# Side chains at a nanobody interface with a CdiI immunity protein

The surface covered by the starting nanobody lay near the N-terminus of its target, a CdiI immunity protein domain-containing protein. It combined helical faces with a loop rich in acidic and aromatic residues.

Target sequence: MTVPTYSVADRFASWERLICRLEPGWDGDDFYPISAYDNDLDSRDALDQVMRALPEEANEGPLGQLLARLDTRFRAATVPDPELSLRPWVRPTTERPEEELGEWWKRKPVRVPWPE

Starting binder sequence: QVQLQESGGGLVQAGGSLRLSCAASGRTFSISSMGWFRQAPGKEREFVAAILLKFDATKYVDSVKGRFTISRDNSKNTVYLEMNSLKPEDTAVYYCGARVNDLAISRRTSGYDYWGQGTQVTVSS

All structures and outcomes here were computed predictions, and none was tested by experiment. Nanobody numbering is sequential along the chain. Each round altered the parent sequence, meaning the best design so far, and only improvements were carried forward.

## 1. N101R

Carrying N101R, the binder was improved in predicted binding over the parent sequence. In CDR3, N101 had made a backbone hydrogen bond to the target's R17. Arginine instead lay against the target's helical D10 and formed a salt bridge, so its reach and positive charge probably explained the gain. The change was kept.

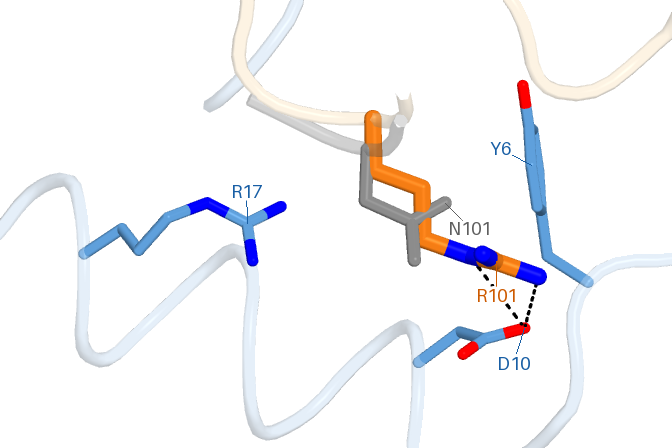
N101R near target Y6, D10 and R17, with the old side chain gray, the new one orange and target residues blue. In every panel, a dashed line is a polar contact in that particular model; the discussion ignores those that don't recur across predictions.

## 2. K54S

Predicted binding verdict, K54S in the binder: worsened. K54, in CDR2, had rested against the target's N39 and hydrogen-bonded to it. Serine held no lasting contact, presumably because it was too short to span the gap.

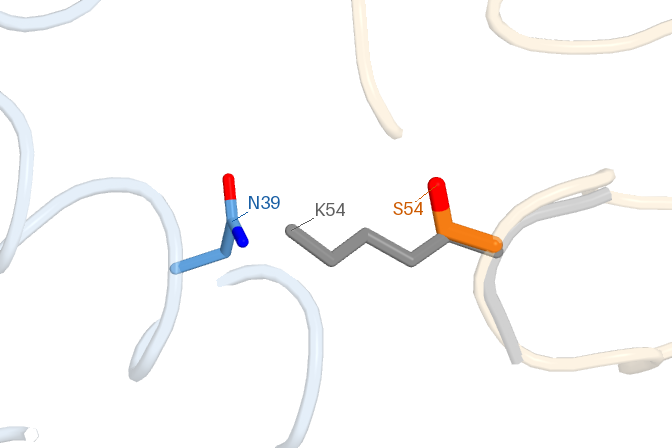
K54S beside target N39.

## 3. K54S and F55N

On the matter of K54S with F55N, predicted binding suffered greatly. The binder's K54 had engaged target N39, while F55 had covered S35, A36 and N39 on the same helix. The variant could not be placed reliably. Since K54S alone had cost less, the extra damage pointed to replacing a broad ring with a small polar amide.

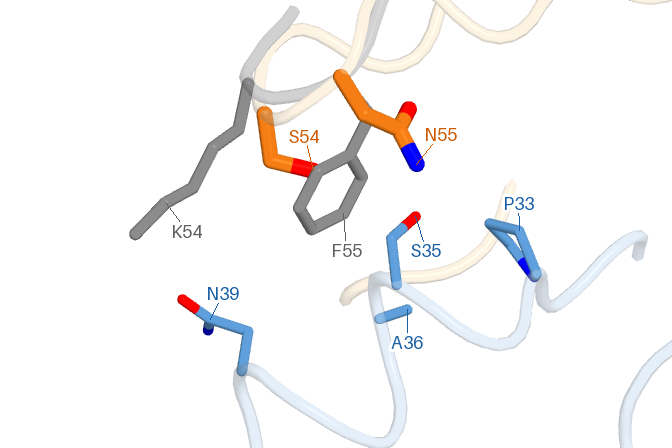
K54S and F55N, overlaid on the earlier pose, near target P33, S35, A36 and N39.

## 4. L103N and I105T

With L103N and I105T, the binder's modelled hold on the target loosened sharply. In CDR3, L103 had touched target A36 and N39, and I105 had leaned on F31 while their backbones shared a hydrogen bond. No dependable arrangement emerged. Both changes gave up nonpolar surface, a plausible cause, but their shares could not be separated.

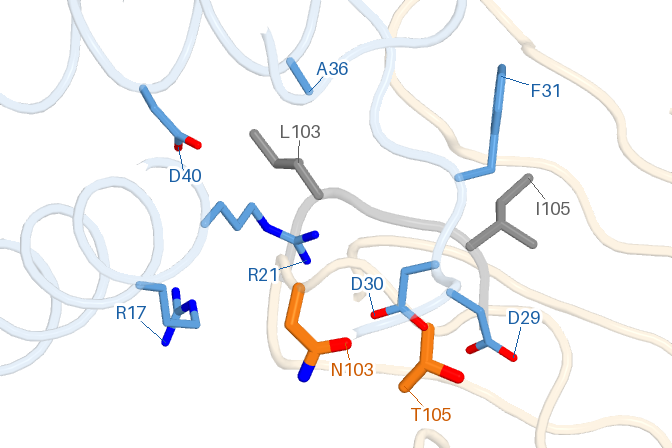
L103N and I105T, overlaid on the earlier pose, near target R17, R21, D29, D30, F31, A36 and D40.

## 5. R99K and R101N

Carrying R99K and R101N, the binder was impaired in predicted binding relative to the parent sequence. In CDR3, R99 had formed a salt bridge with target D30, despite the like charge of target R21 nearby. Lysine kept no regular contact, and N101 only grazed target Y6, D10 and S14. The binder's R27 took over pairing with D10, apparently without making up for the losses.

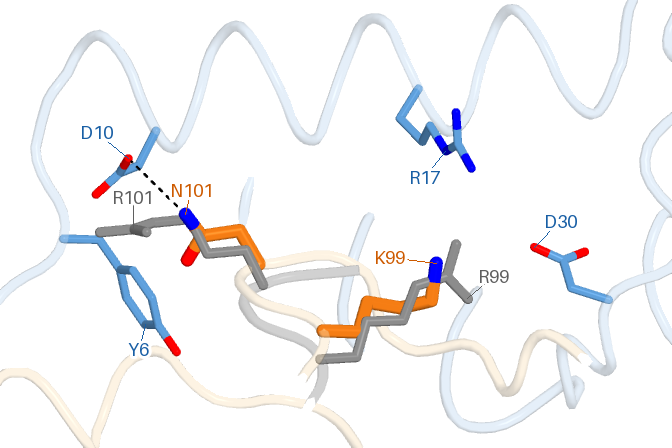
R99K and R101N near target Y6, D10, R17 and D30.

## 6. S106D

Predicted binding verdict, S106D in the binder: much worsened. S106 in CDR3 had merely brushed target D30, yet aspartate left the binder's placement uncertain. A new negative charge beside an acidic loop probably caused repulsion. Even a marginal contact can restrict what a position accepts.

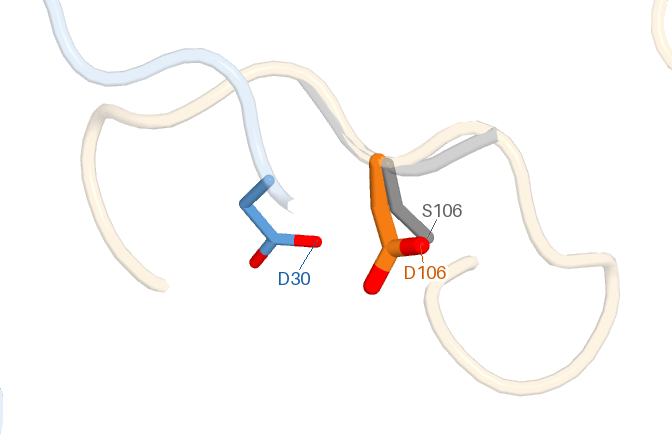
S106D, overlaid on the earlier pose, beside target D30.

## 7. F55S and R99H

On the matter of F55S with R99H, computed binding suffered severely, and no trustworthy complex resulted. Serine lacked the ring that had covered target S35, A36 and N39. Histidine, shorter than arginine and mostly neutral, was a poor partner for target D30. Either change could have been responsible.

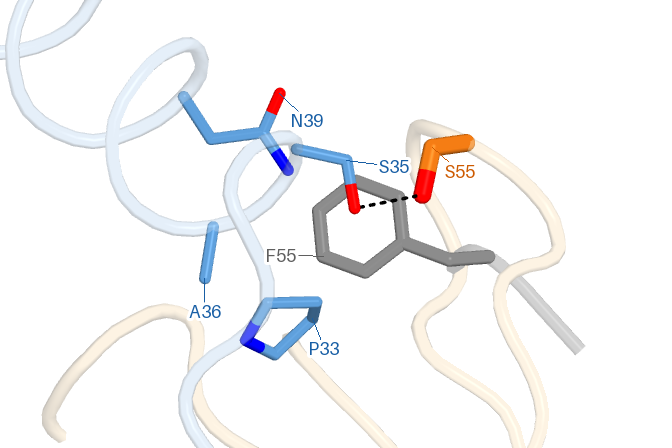
F55S near target P33, S35, A36 and N39.

## 8. F29S and R101S

With F29S and R101S, the predicted hold on the target loosened greatly. The binder's F29, in CDR1, had lain against target P4 and Y6, and R101 had paired with D10. The variant had no well-defined position. Serines offered neither the ring nor the charge, so grip on this end of the site was probably lost, though neither change was tested alone.

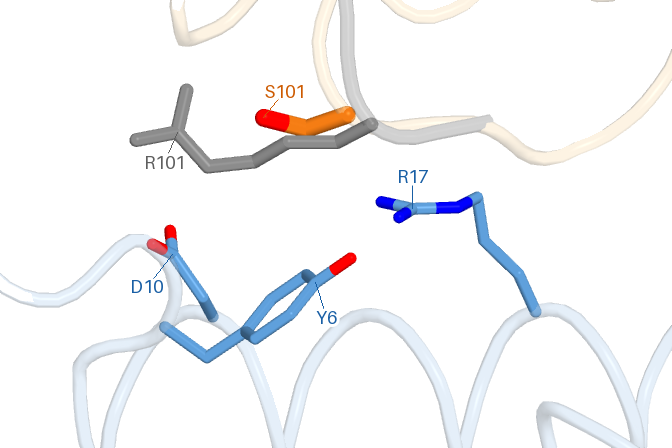
R101S near target Y6, D10 and R17.

## 9. L103E

Carrying L103E, the binder was heavily impaired in modelled binding against the parent sequence. Leucine had sat against target A36 and N39, whereas the glutamate variant found no credible fit. Burying a carboxylate against alanine, close to the target's acidic D40, was likely costly.

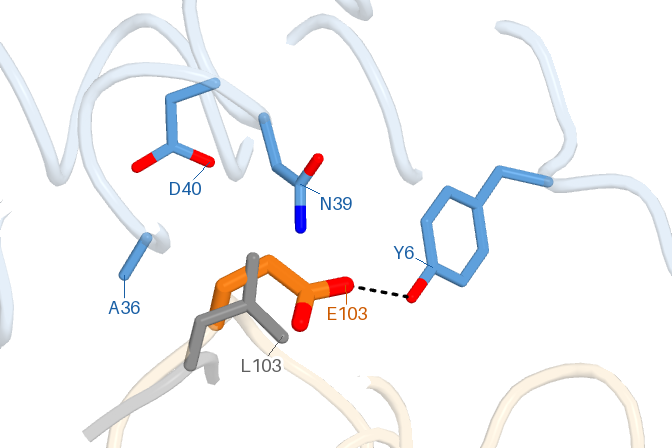
L103E near target Y6, A36, N39 and D40.

## 10. R99W

Predicted binding verdict, R99W in the binder: greatly worsened. Tryptophan removed the charge that had paired with target D30, and the binding geometry became doubtful. It also ended the like-charge encounter with target R21, but any relief was seemingly outweighed by the lost salt bridge or the ring's bulk.

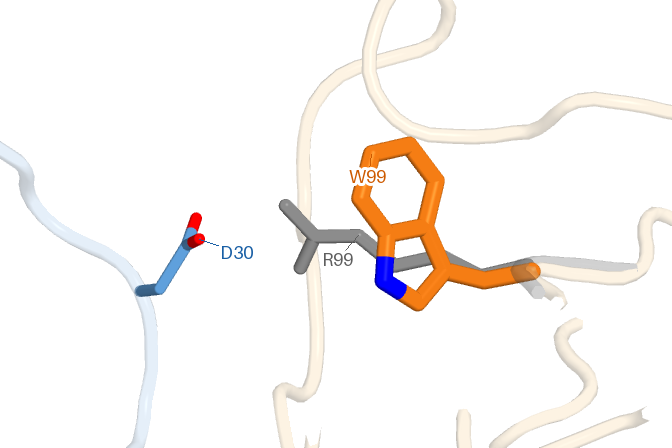
R99W, overlaid on the earlier pose, beside target D30.

## 11. K59F and R99K

On the matter of K59F with R99K, predicted binding suffered badly. K59 in CDR2 had lain along target F31, and R99 had paired with D30. Neither replacement stayed in touch with the target, although the binder's R107 gained a salt bridge to D29. Lysine again failed to reproduce arginine's contact, suggesting that charge alone was insufficient, but the blame could not be divided.

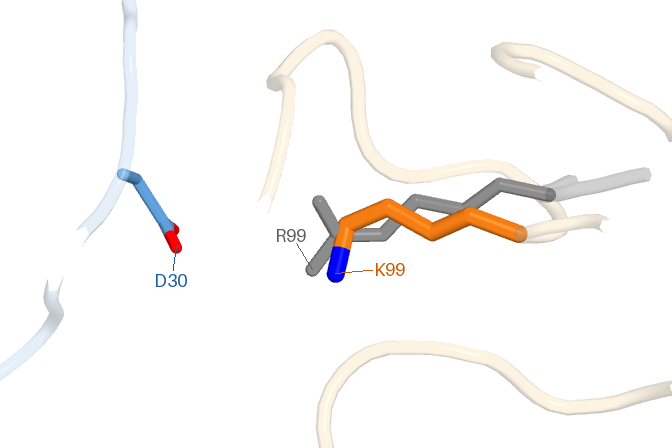
R99K beside target D30.

## 12. F55H and R101S

With F55H and R101S, the computed hold on the target loosened markedly, leaving no convincing placement. Histidine offered target S35, A36 and N39 a smaller, more polar ring, while serine could not form a salt bridge with D10. The pairing left open whether histidine alone would have served.

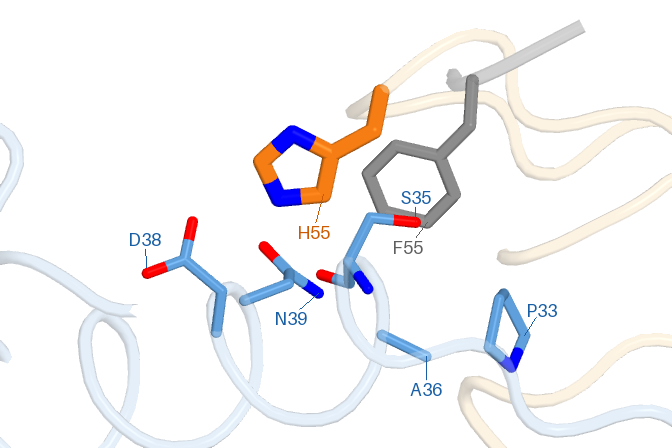
F55H near target P33, S35, A36, D38 and N39.

## 13. F55I

Carrying F55I, the binder was far weaker in predicted binding than the parent sequence, and could not be positioned with any certainty. Isoleucine was still nonpolar, so hydrophobicity alone seemed inadequate. Together with the other replacements here, this suggested that target S35, A36 and N39 suited phenylalanine's broad, flat, nonpolar face.

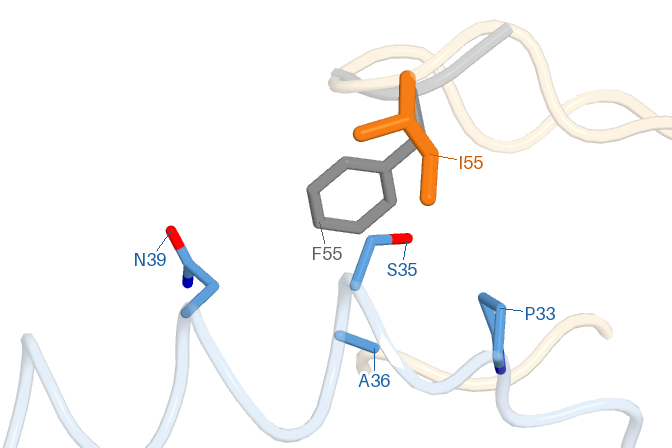
F55I, overlaid on the earlier pose, near target P33, S35, A36 and N39.

## 14. L52F

Predicted binding verdict, L52F in the binder: much worsened. L52 in CDR2 had nestled against target P33, and with phenylalanine the model settled on no reliable complex. Aromatic rings often stack well on proline, but this space was probably too tight for one.

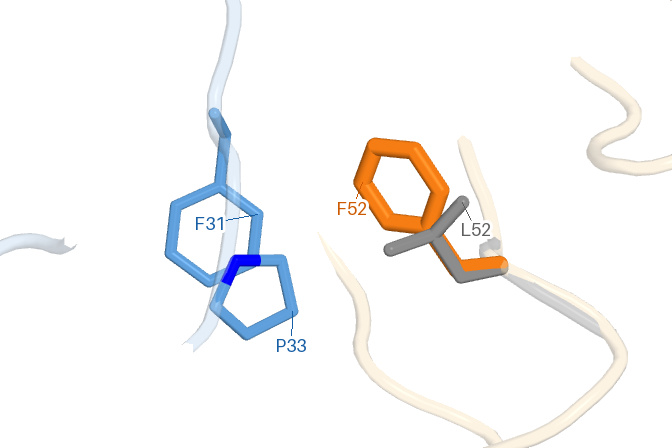
L52F, overlaid on the earlier pose, near target F31 and P33.

## 15. D102E and L103F

On the matter of D102E with L103F, modelled binding suffered. Like D102 in CDR3, glutamate touched target R17, formed a salt bridge with R21 and lay near the like-charged D30. F103 kept target N39 but lost A36, while the binder's R108 added contact with D29. Losing A36 was a plausible cause, though the longer acid could also have contributed.

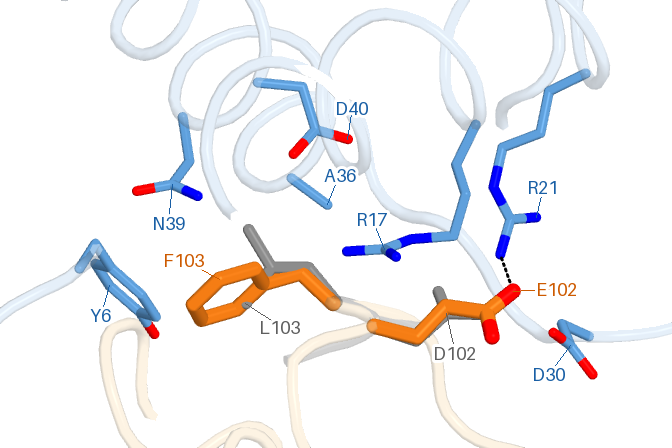
D102E and L103F near target Y6, R17, R21, D30, A36, N39 and D40.

## 16. L103M

With L103M, the binder's predicted hold on the target tightened. Methionine kept leucine's contact with target A36 and gave up N39, so the contacts alone did not explain the gain. A flexible, unbranched, nonpolar chain may simply have fitted more comfortably. This design became the parent sequence.

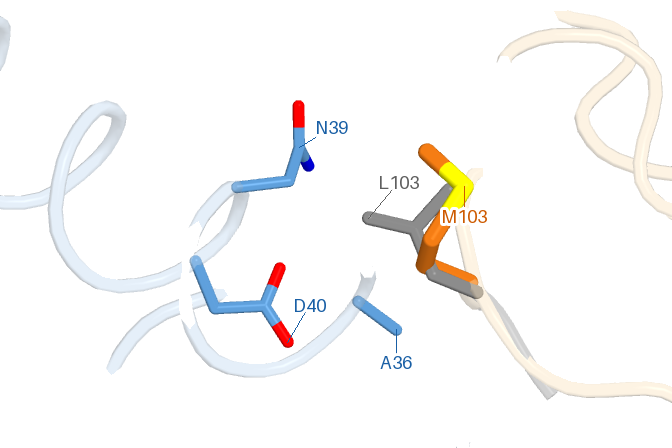
L103M near target A36, N39 and D40.

## 17. R107F and T109P

Carrying R107F and T109P, the binder was improved in predicted binding over the parent sequence. In CDR3, R107 had hydrogen-bonded to the backbone of target D29, whereas phenylalanine spread across D29, D30 and F31. Neither threonine nor proline at 109 engaged the target persistently. Broader packing or a stiffer binder loop could each have helped, and both changes were carried forward.

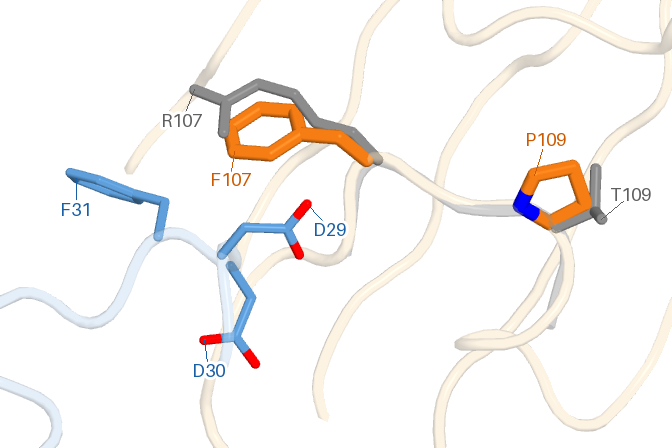
R107F and T109P near target D29, D30 and F31.

## 18. R108Q

Predicted binding verdict, R108Q in the binder: greatly worsened. Glutamine in CDR3 still touched target D29, but with a hydrogen bond in place of the salt bridge. Although F107 gained a backbone hydrogen bond to D29, the binder's R99 lost target D30, and its F29 lost T5 and Y6. The charge at 108 therefore seemed to help seat the whole interface.

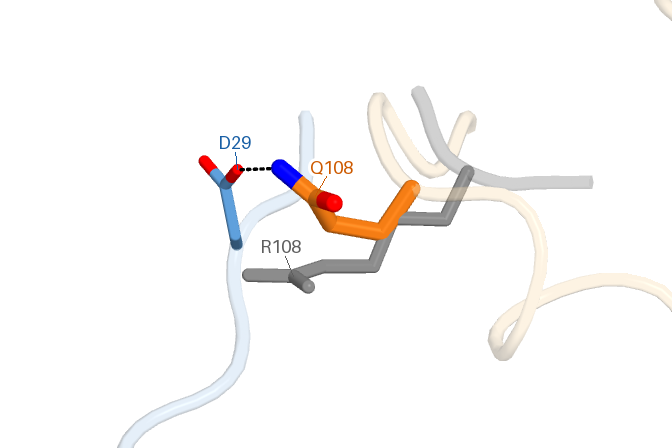
R108Q beside target D29.

## The best design and what the target favored

The best design came from round 17 and carried N101R, L103M, R107F and T109P. Its predicted binding was far better than that of the starting nanobody, and its interface was modelled with confidence.

Final binder sequence: QVQLQESGGGLVQAGGSLRLSCAASGRTFSISSMGWFRQAPGKEREFVAAILLKFDATKYVDSVKGRFTISRDNSKNTVYLEMNSLKPEDTAVYYCGARVRDMAISFRPSGYDYWGQGTQVTVSS

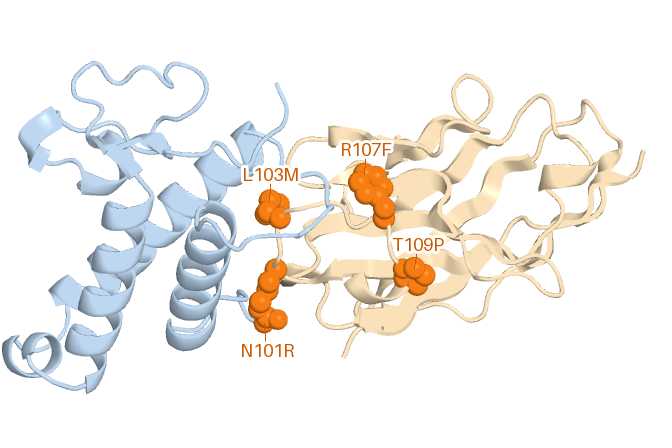
The whole final complex, with the target pale blue, the binder pale orange and side chains that differ from the start as orange spheres.

The predictions favored binder arginines facing the target's aspartates: R101 at D10, R108 at D29 and R99 at D30. The binder's D102 complemented target R21, and the long K54 reached target N39.

Among nonpolar contacts, shape seemed to matter. The predictions favored the binder's F55 over target S35 and A36, L52 against P33, and M103 against A36. The best design also placed its F29 on target P4, T5 and Y6, and gathered K59, I105 and F107 around target F31, though these were changed only in combinations.

The predictions argued against acids at binder positions 103 and 106, large rings at 52 and 99, a short side chain at 54, trading the ring at 55 for a branched or polar group, and removing the charge at 108.